# Tuning a minibinder against a Bacillota lysophospholipase

Target, a Bacillota lysophospholipase of the alpha-beta hydrolase superfamily: MIKKEYTYKSASGICDIKAWQFAPEGEVKAVIQMHHGMAEHTNRYRNFISAFTDKGYAIFINDMLGHGQSNDDKDLLGYFGDKDGYKNILADAKALTDIAKKEYPDKKFLIAGHSMGSLIMRCYINEYGNDFDGAVFIGTAGPTPIAKAGIPIMKVVAALKGKKHHSKFLNNISLGAYDKPFEHRTHYDWGMRDTKEVDEYVADPLCGFLFTVAGFMDLSQLTIQCNEDRWFNNVAKDKPVLLMSGDMDPVGNYGKGVKEVYQKLLDTGHKNVTLKLYPEARHEILNEINKQEVYDDLDKWIEENVL

Starting binder, 75 residues: SAQEKRDNDDRAMVIRHEISVAMGLARKNRDAEILRQLKAFRRELARIPNTAESQFRLVVKIVRALDEHGMLDAD

Folding the sequences together gives this model.
């Protein structure tokens, strides 16, 4: 496995973005640009990266602005800018696309994202178009009324506590119910059934941190915009799309939200949309007890629909 | 407009839900004063016009009351 590192200025001006390529030593059969979710970083993708480089894929991934190594100030974890910071995240993703396409101009290119990363890569289509050969959205959210309806609450919290305030209150509103149906062993049981992976998440100070108020507003904007009719019309109708999710994932409303996205893509005339729901799997299907099944399904889907 | 009405209805639903969640926390904390205020806010929500402006004014009152009782902090 070959590892290359990249550093470039974030569109926000806040810090530099840390990014990587992981590639097989031999022939690269396709390129995947992967984006991680809320309050995590690239290290959570080590299993996926190892499995997919072994299968012949080059993987490009950055640490999102305000996450992991794309952060100069611990007080700015979960902060992406005062206004429309989600656009900074999208621009930082586009910069990574430019790097990947420069390095592999003649290879099939996929965009992919997990959780918040899926919302980012869905909104990426609105801003930067459909310059990819396939798209994979993992652990995504369907239409979420609380995201739009909660914005006035977030604005008042920002006025009282500041946009850079790390908000347990907003975190509880957004994520606080996710643990209710599970074993109550940790605050991240909803992530996956693999307790070793849960414990690593809980122990990592760069995982599970509170977003700032502005960061929650950005998350809400991503959730809203990727579920608008405009998004469904902007996604290229002839390019393959894969939706993958656990049917016990609260982010996808236990499969219902993901089925809604799937059905709306079909209703808008998309010709090649695949839905994979994994029974009993929770949010992080790339780190679930059945992760090998998920990897094999994704590889097969790419071989059949993209290559 | 029909979209404006749907937005206002959704916002009222979210405000009502957040009042209910906050009331639960107030009971757990045995904070009778904020519980009284939250009950009053719930009644006010039912009586105000279904408009963005009236809902925002109520949200300001609610969030300020929660802040005064330490319910917005990361502790």
């Amino acid at each position: 496995m070959i590892k290359k590192e990249y550093t470039y200025k974030s569109a926000s001006g806040i810090c530099d973005i840390k990014a990587w390529q992981f590639a097989p030593e031999g022939e690269v059969k396709a390129v995947i640009q992967m984006h991680h979710g809320m309050a995590e970083h690239t290290n959570r993708y080590r299993n996926f990266i190892s499995a997919f480089t072994d299968k012949g894929y080059a993987i490009f991934i950055n640490d999102m602005l305000g996450h992991g190594q794309s952060n100069d100030d611990k007080d700015l974890l979960g902060y992406f800018g005062d206004k429309d910071g989600y656009k900074n995240i999208l621009a930082d993703a586009k910069a990574l696309t430019d790097i990947a396409k420069k390095e592999y101009p003649d290879k099939k290119f996929l965009i992919a994202g997990h959780s918040m990363g899926s919302l980012i890569m869905r909104c990426y289509i609105n801003e930067y178009g459909n310059d990819f050969d396939g798209a994979v959205f993992i652990g995504t959210a369907g239409p979420t009324p609380i995201a739009k309806a909660g914005i006035p609450i977030m604005k008042v919290v920002a006025a009282l506590k500041g946009k850079k305030h790390h908000s347990k209150f907003l975190n509880n509103i957004s994520l606080g119910a996710y643990d209710k149906p599970f074993e109550h062993r940790t605050h991240y049981d909803w992530g996956m059934r693999d307790t070793k992976e849960v414990d690593e998440y809980v122990a990592d100070p760069l995982c599970g941190f509170l977003f700032t108020v502005a960061g929650f507003m950005d998350l809400s904007q991503l959730t809203i915009q990727c579920n608008e009719d405009r998004w469904f019309n902007n996604v290229a109708k002839d390019k393959p799309v894969l939706l993958m999710s656990g049917d016990m994932d609260p982010v996808g409303n236990y499969g219902k939200g993901v089925k809604e996205v799937y059905q709306k893509l079909l209703d808008t005339g998309h010709k090649n949309v695949t839905l994979k729901l994994y029974p009993e799997a929770r949010h992080e299907i790339l780190n679930e007890i059945n992760k090998q099944e998920v990897y094999d399904d994704l590889d097969k889907w790419i071989e059949e629909n993209v290559l | 407009s029909a979209q404006e009405k749907r937005d206002n209805d959704d916002r009222a639903m979210v405000i009502r839900h957040e009042i209910s969640v906050a009331m639960g926390l107030a009971r757990k904390n045995r904070d009778a004063e904020i519980l009284r205020q939250l009950k009053a806010f719930r009644r006010e929500l039912a009586r105000i016009p279904n408009t963005a402006e009236s809902q925002f004014r109520l949200v300001v009152k609610i969030v300020r009351a929660l802040d005064e009782h330490g319910m917005l902090d990361a502790d």

The site was a mostly helical stretch of the target from Pro145 to Ile173. It offered nonpolar side chains, including Ile153, Val156 and Phe169, flanked by Lys148 and Lys161. The binder met it with helix 1, helix 3 and the C-terminal loop. Throughout, residues numbered up to 75 are the binder's, and higher numbers are the target's.

All structures and outcomes here were predicted by computation, and none came from an experiment. Each mutant was made from, and compared with, the best design so far, called the template.

## Helix 3 and the loop beyond it

Val59→Phe + Leu72→Val changed two contact residues. Val59, in helix 3, lay against Ile153 and Val156, while Leu72, in the loop, touched Lys161 and Phe169 and made a backbone hydrogen bond to His165. The mutant ranked far worse. It could not be placed reliably on the target. Phenylalanine may have been too bulky, or valine too short.

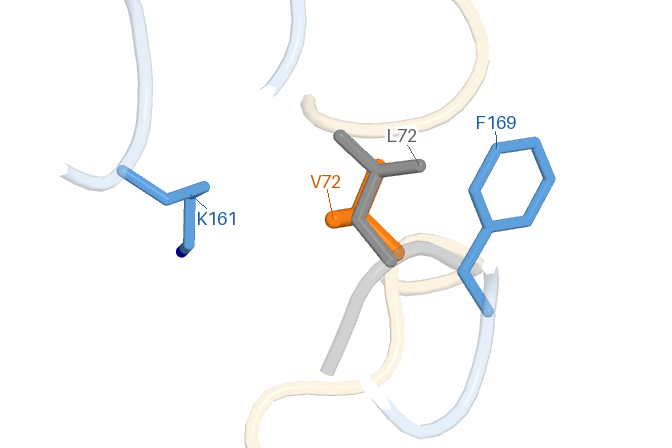
Leu72→Val laid onto the template's pose beside Lys161 and Phe169, with the old side chain gray, the new one orange and target residues blue. These views use one predicted model apiece and draw its polar contacts as dashes; the text goes by what most predictions agree on, which may be fewer bonds.

Val59→Leu + Ala74→Tyr paired another replacement for that valine with a change at a loop alanine that grazed His166, Lys168 and Leu210. This combination ranked worse. Leu59 kept Ile153 but traded Val156 for Pro152, Tyr74 hydrogen-bonded to Asn172, and Asp73 replaced Leu72 as the partner of His165. Either larger side chain might have nudged the binder out of its earlier fit.

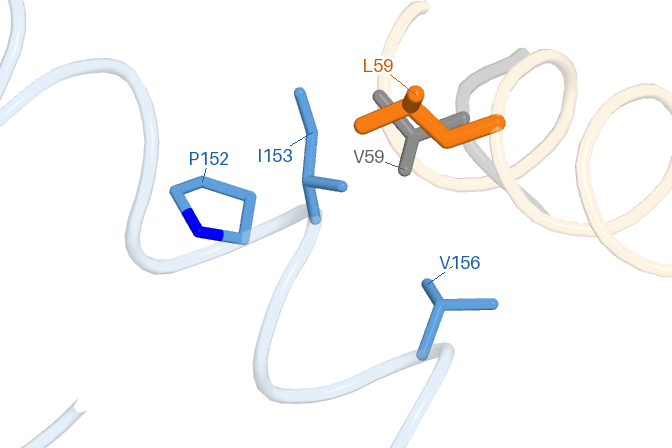
Val59→Leu with the target's Pro152, Ile153 and Val156.

In Val60→Ile + Arg64→Trp, both in helix 3, the old valine had only brushed Val156 and the arginine had rested on Leu160. The result ranked far worse, and no dependable complex emerged. Added bulk on this face was a possible cause.

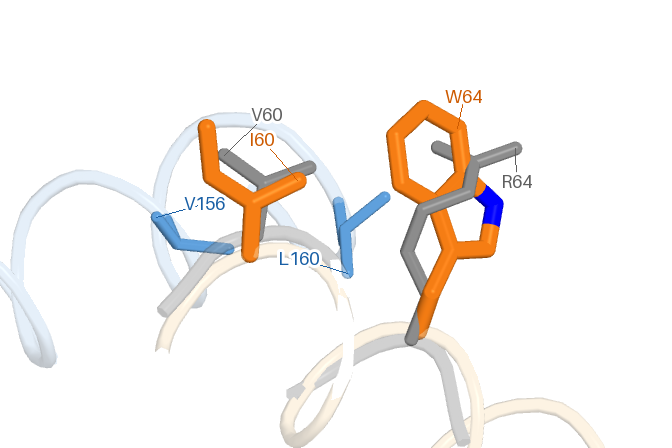
Val60→Ile + Arg64→Trp with the target's Val156 and Leu160.

## Helix 1 and its neighbors in helix 3

Ala22→Gly removed a methyl group from a helix 1 residue with no consistent target contact. It ranked far better and became the template. Gly22 made no consistent contact either, but neighboring Val21 now reached Phe169 and Ile173, while Arg64 left Leu160. Glycine usually costs helix stability, so the benefit probably came from letting helix 1 settle closer to the target.

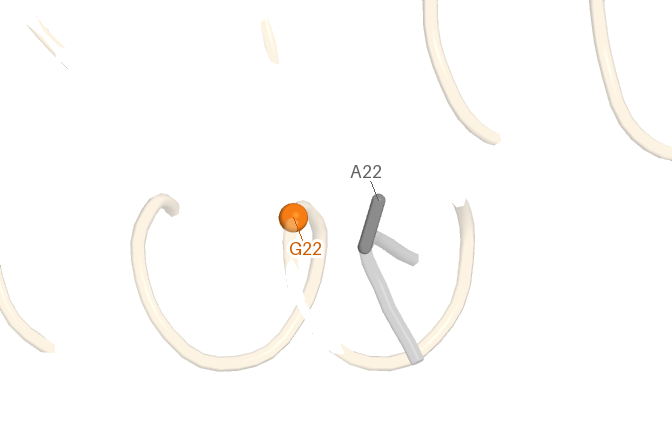
Ala22→Gly, with no target residue near enough to draw.

Glu18→Arg + Asp67→Ala replaced two acidic residues. Glu18, in helix 1, lay across Ile153, Phe169 and Ile173, and Asp67, in helix 3, formed a salt bridge with Lys161. The pair ranked far worse and gave no trustworthy binding geometry. Alanine could not preserve the salt bridge, and arginine brought a long, charged chain to a nonpolar patch; either could have been responsible.

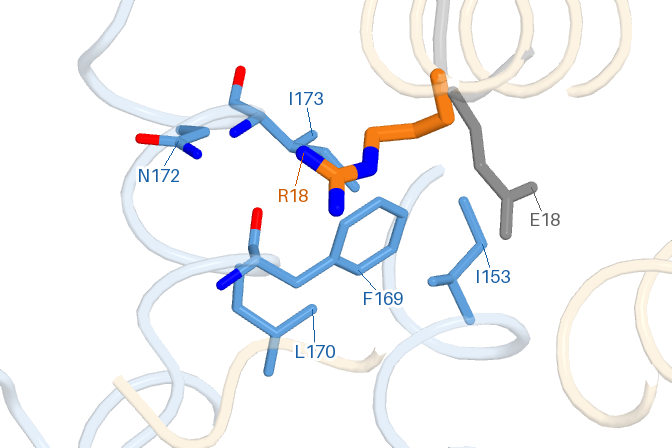
Glu18→Arg laid onto the template's pose, near the target's Ile153, Phe169 and Ile173.

Earlier in helix 1, Asp10→Ala + Arg11→Lys altered an aspartate that skimmed Pro145 and Ala149 and an arginine that leaned on Ala149. The ranking hardly moved, so the template stayed. Ala10 settled against Pro145 and Lys11 kept the Ala149 contact, suggesting a tolerant edge of the interface.

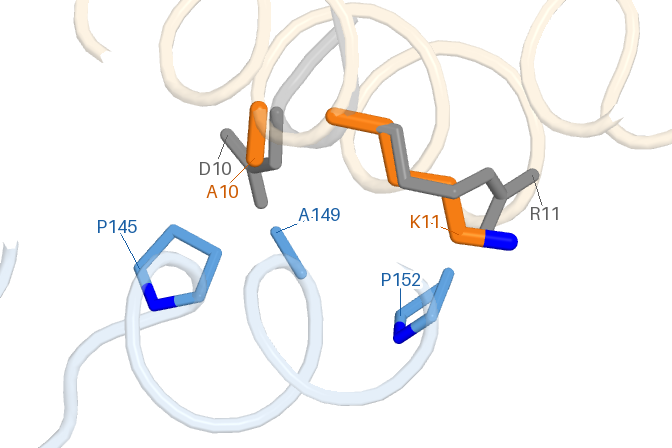
Asp10→Ala + Arg11→Lys with the target's Pro145, Ala149 and Pro152.

Glu18→Ala + Val59→Thr shortened the glutamate lying on Ile153, Phe169 and Ile173, and swapped the valine on Ile153 and Val156 for a polar residue of similar shape. This mutant ranked better, and both mutations were carried forward. Ala18 retained only Ile173 and Thr59 only Ile153, while Arg64 regained Leu160. Burying a carboxylate costs it its water, so removing Glu18 from a nonpolar patch plausibly helped, although the two mutations were not separated.

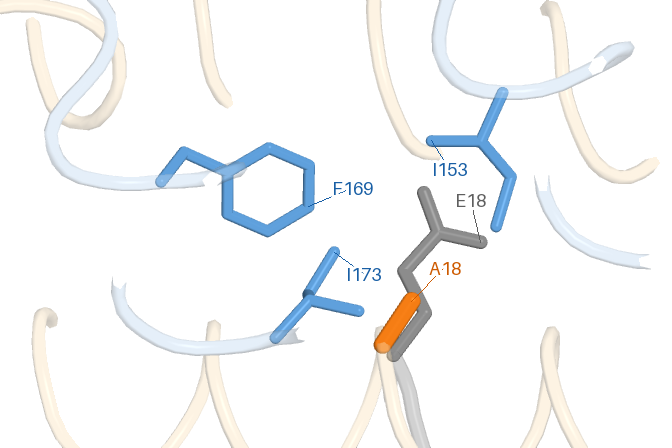
Glu18→Ala with the target's Ile153, Phe169 and Ile173.

Arg11→Gln + Phe56→Tyr changed the arginine on Ala149 and a helix 3 phenylalanine on Val156. It ranked about level with the template and was not kept. Gln11 made only glancing contact, while Tyr56 touched both Pro152 and Val156. Among other shifts, Leu25 reached Phe169 and Val21 lost Asn172 and Ile173, so gains and losses may have cancelled.

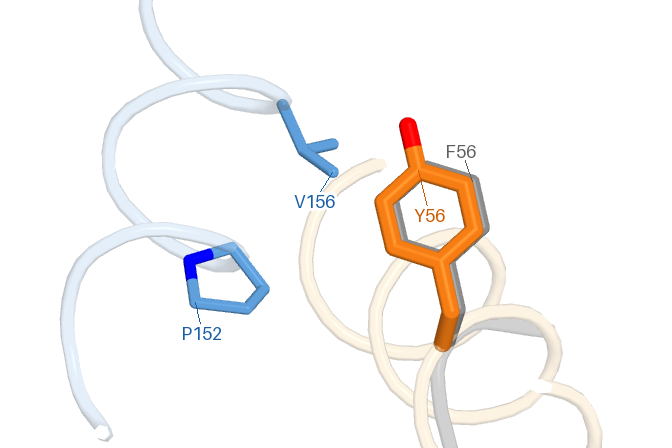
Phe56→Tyr with the target's Pro152 and Val156.

## The C-terminal loop and the middle of helix 1

Asp75→Tyr replaced the binder's terminal residue, which scarcely reached Lys168. With the ranking essentially unchanged, the template stood. Tyrosine made the same faint contact, probably too peripheral for its chemistry to matter.

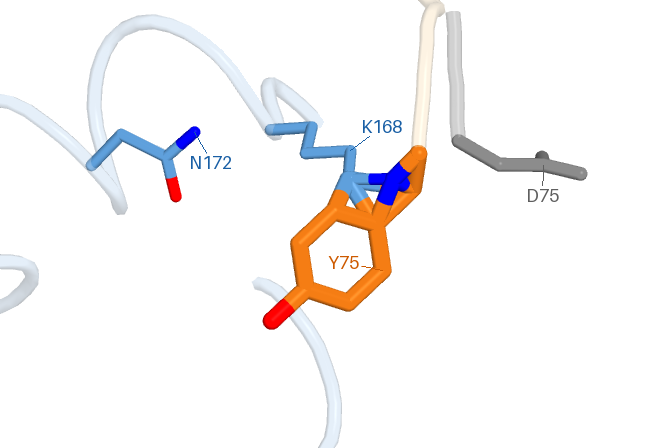
Asp75→Tyr with the target's Lys168 and Asn172.

Ala18→Glu + Gln55→Leu restored glutamate where alanine touched Ile173, and changed a helix 3 glutamine that had no lasting target contact. The mutant ranked worse. Glu18 again spread over Ile153, Phe169 and Ile173, while Leu55 stayed out of the interface. This pointed to the charge as the likelier problem, and showed that more contacts need not mean a better design.

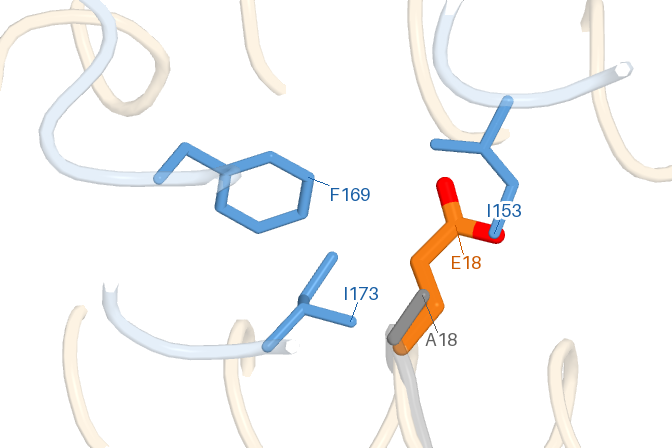
Ala18→Glu with the target's Ile153, Phe169 and Ile173.

Ala18→Leu + Leu72→Gln enlarged the alanine on Ile173 and put a polar residue where leucine lay on Lys161 and Phe169. Together they ranked far worse. Leu18 met Ile153 and Phe169, while Gln72 lay against Val157 and Lys161 and formed a backbone hydrogen bond with Phe169. Val21 lost Phe169 and Ile173, and Val63 lost Val157. Even nonpolar bulk at position 18 may have propped helix 1 away, though losing Leu72 could equally have been to blame.

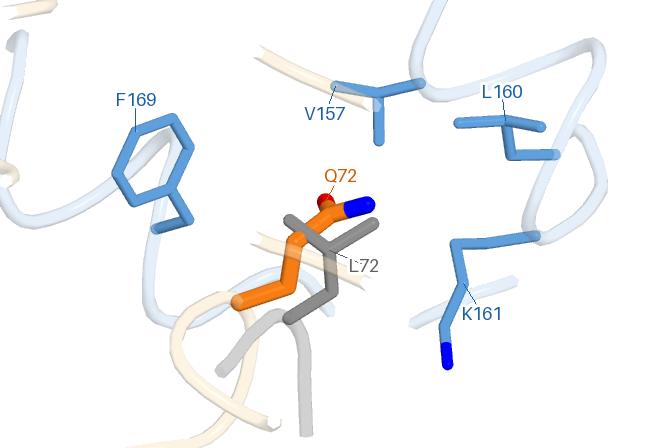
Leu72→Gln with the target's Val157, Leu160, Lys161 and Phe169.

Ala74→Asp added a charge where the loop lightly brushed Lys168. It ranked about the same and was not adopted. Asp74 hydrogen-bonded to the backbone of Lys168, but such a bond, probably exposed and competing with water, seemed worth little.

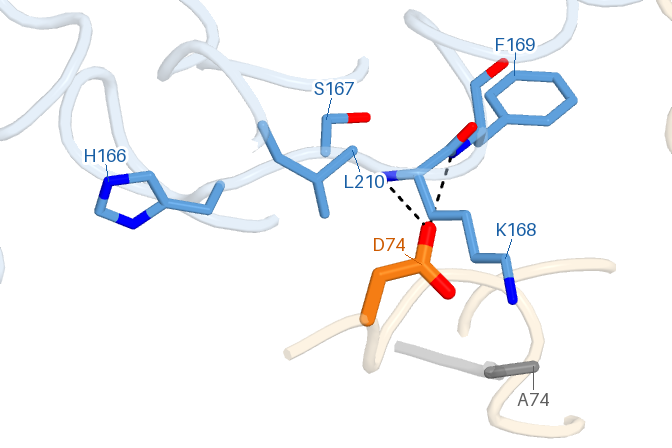
Ala74→Asp, with the template laid onto the mutant's pose, near the target's His166, Lys168 and Leu210.

In Ala18→Glu + Val21→Phe, the alanine had touched Ile173, and the valine, one helical turn along, had covered Phe169, Asn172 and Ile173. This ranked worse than the template. Phe21 kept the valine's partners, Glu18 lay on Ile153 and Phe169, and His17 lost its hydrogen bond to the Ile173 backbone. The result again fitted a penalty for glutamate, although the larger ring may have contributed.

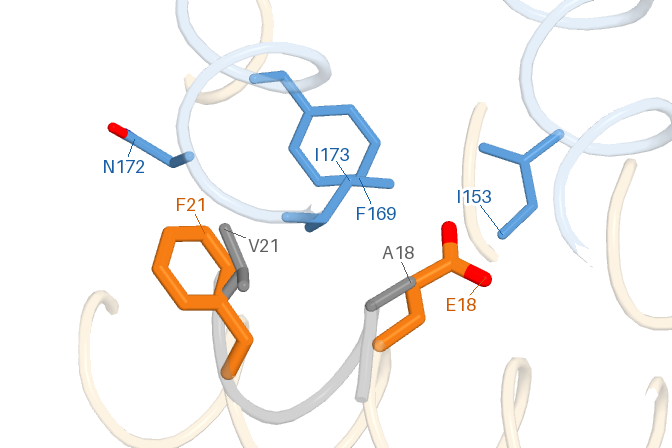
Ala18→Glu + Val21→Phe with the target's Ile153, Phe169, Asn172 and Ile173.

Gly22→Trp put the largest side chain where glycine just grazed Phe169. On its own, this mutation ranked far worse. Trp22 pressed against Phe169, which Val21 no longer reached, and Thr59 picked up Val156. The ring probably acted as a wedge, consistent with glycine having outranked alanine here.

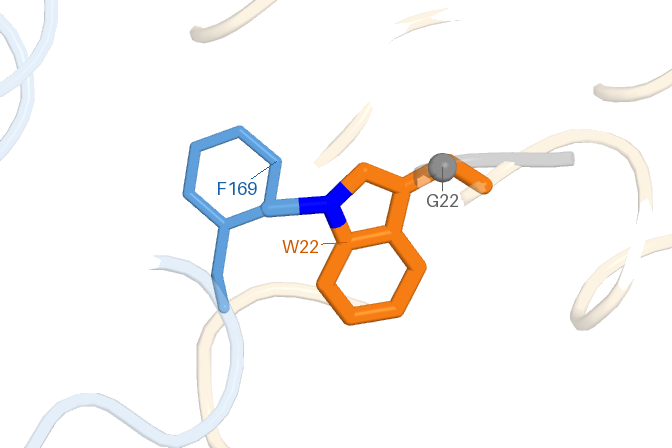
Gly22→Trp with the target's Phe169.

Val14→Tyr + Leu72→Thr changed a helix 1 valine seated on Ile146 and Ala149, along with the loop leucine on Lys161 and Phe169. The mutant ranked far worse. Tyr14 additionally reached Gly150, Ile153 and Ile173, while His17 lost its packing against Ile173. Thr72 kept the backbone bond to His165 but neither of leucine's other contacts, and new contacts elsewhere in the loop did not rescue the design. Crowding by tyrosine and the loss of leucine were both plausible causes.

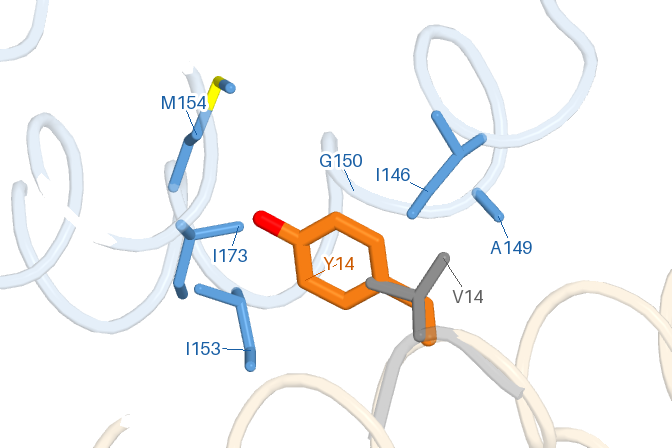
Val14→Tyr with the target's Ile146, Ala149, Gly150, Ile153 and Ile173.

## The whole interface

The best design carried Glu18→Ala + Ala22→Gly + Val59→Thr. It ranked far better than the starting binder, and its interface was predicted with confidence.

Its sequence: SAQEKRDNDDRAMVIRHAISVGMGLARKNRDAEILRQLKAFRRELARIPNTAESQFRLTVKIVRALDEHGMLDAD

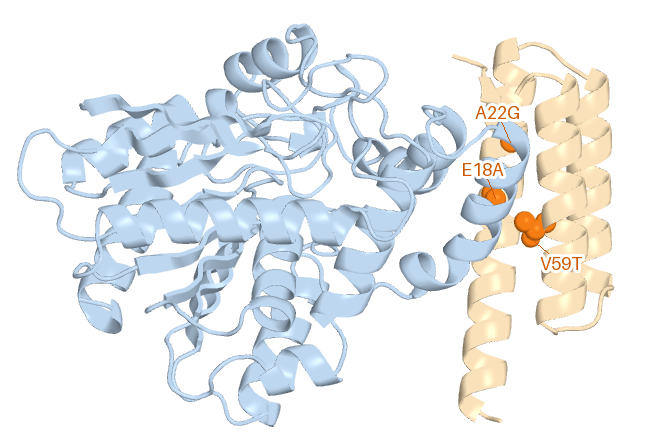
The final complex, with the target pale blue, the binder pale orange and side chains that differ from the start as orange spheres.

The predictions favored a close fit of compact side chains against the target's nonpolar surface. On helix 1, Val14 covered Ile146 and Ala149, while His17, Ala18 and Val21 gathered around Ile173. On helix 3, Phe56, Thr59, Val60 and Val63 lined the strip from Ile153 to Leu160. Val21, Leu66 and Leu72 surrounded Phe169. Acidic residues suited the flanking lysines, with Asp7 pairing with Lys148, and Asp67 and Asp73 with Lys161.

The clearest preference was for glycine at position 22, supported by single mutations. Paired mutations suggested, less firmly, a small uncharged residue at 18, a side chain no larger than valine or threonine at 59, and leucine at 72. Positions 10, 11, 56 and 75 tolerated the changes tried, as did 74 with aspartate. For predicted binding, the things to avoid were charge against the target's Ile153, Phe169 and Ile173, loss of the binder's Leu72, and extra bulk where the helices approached the target most closely.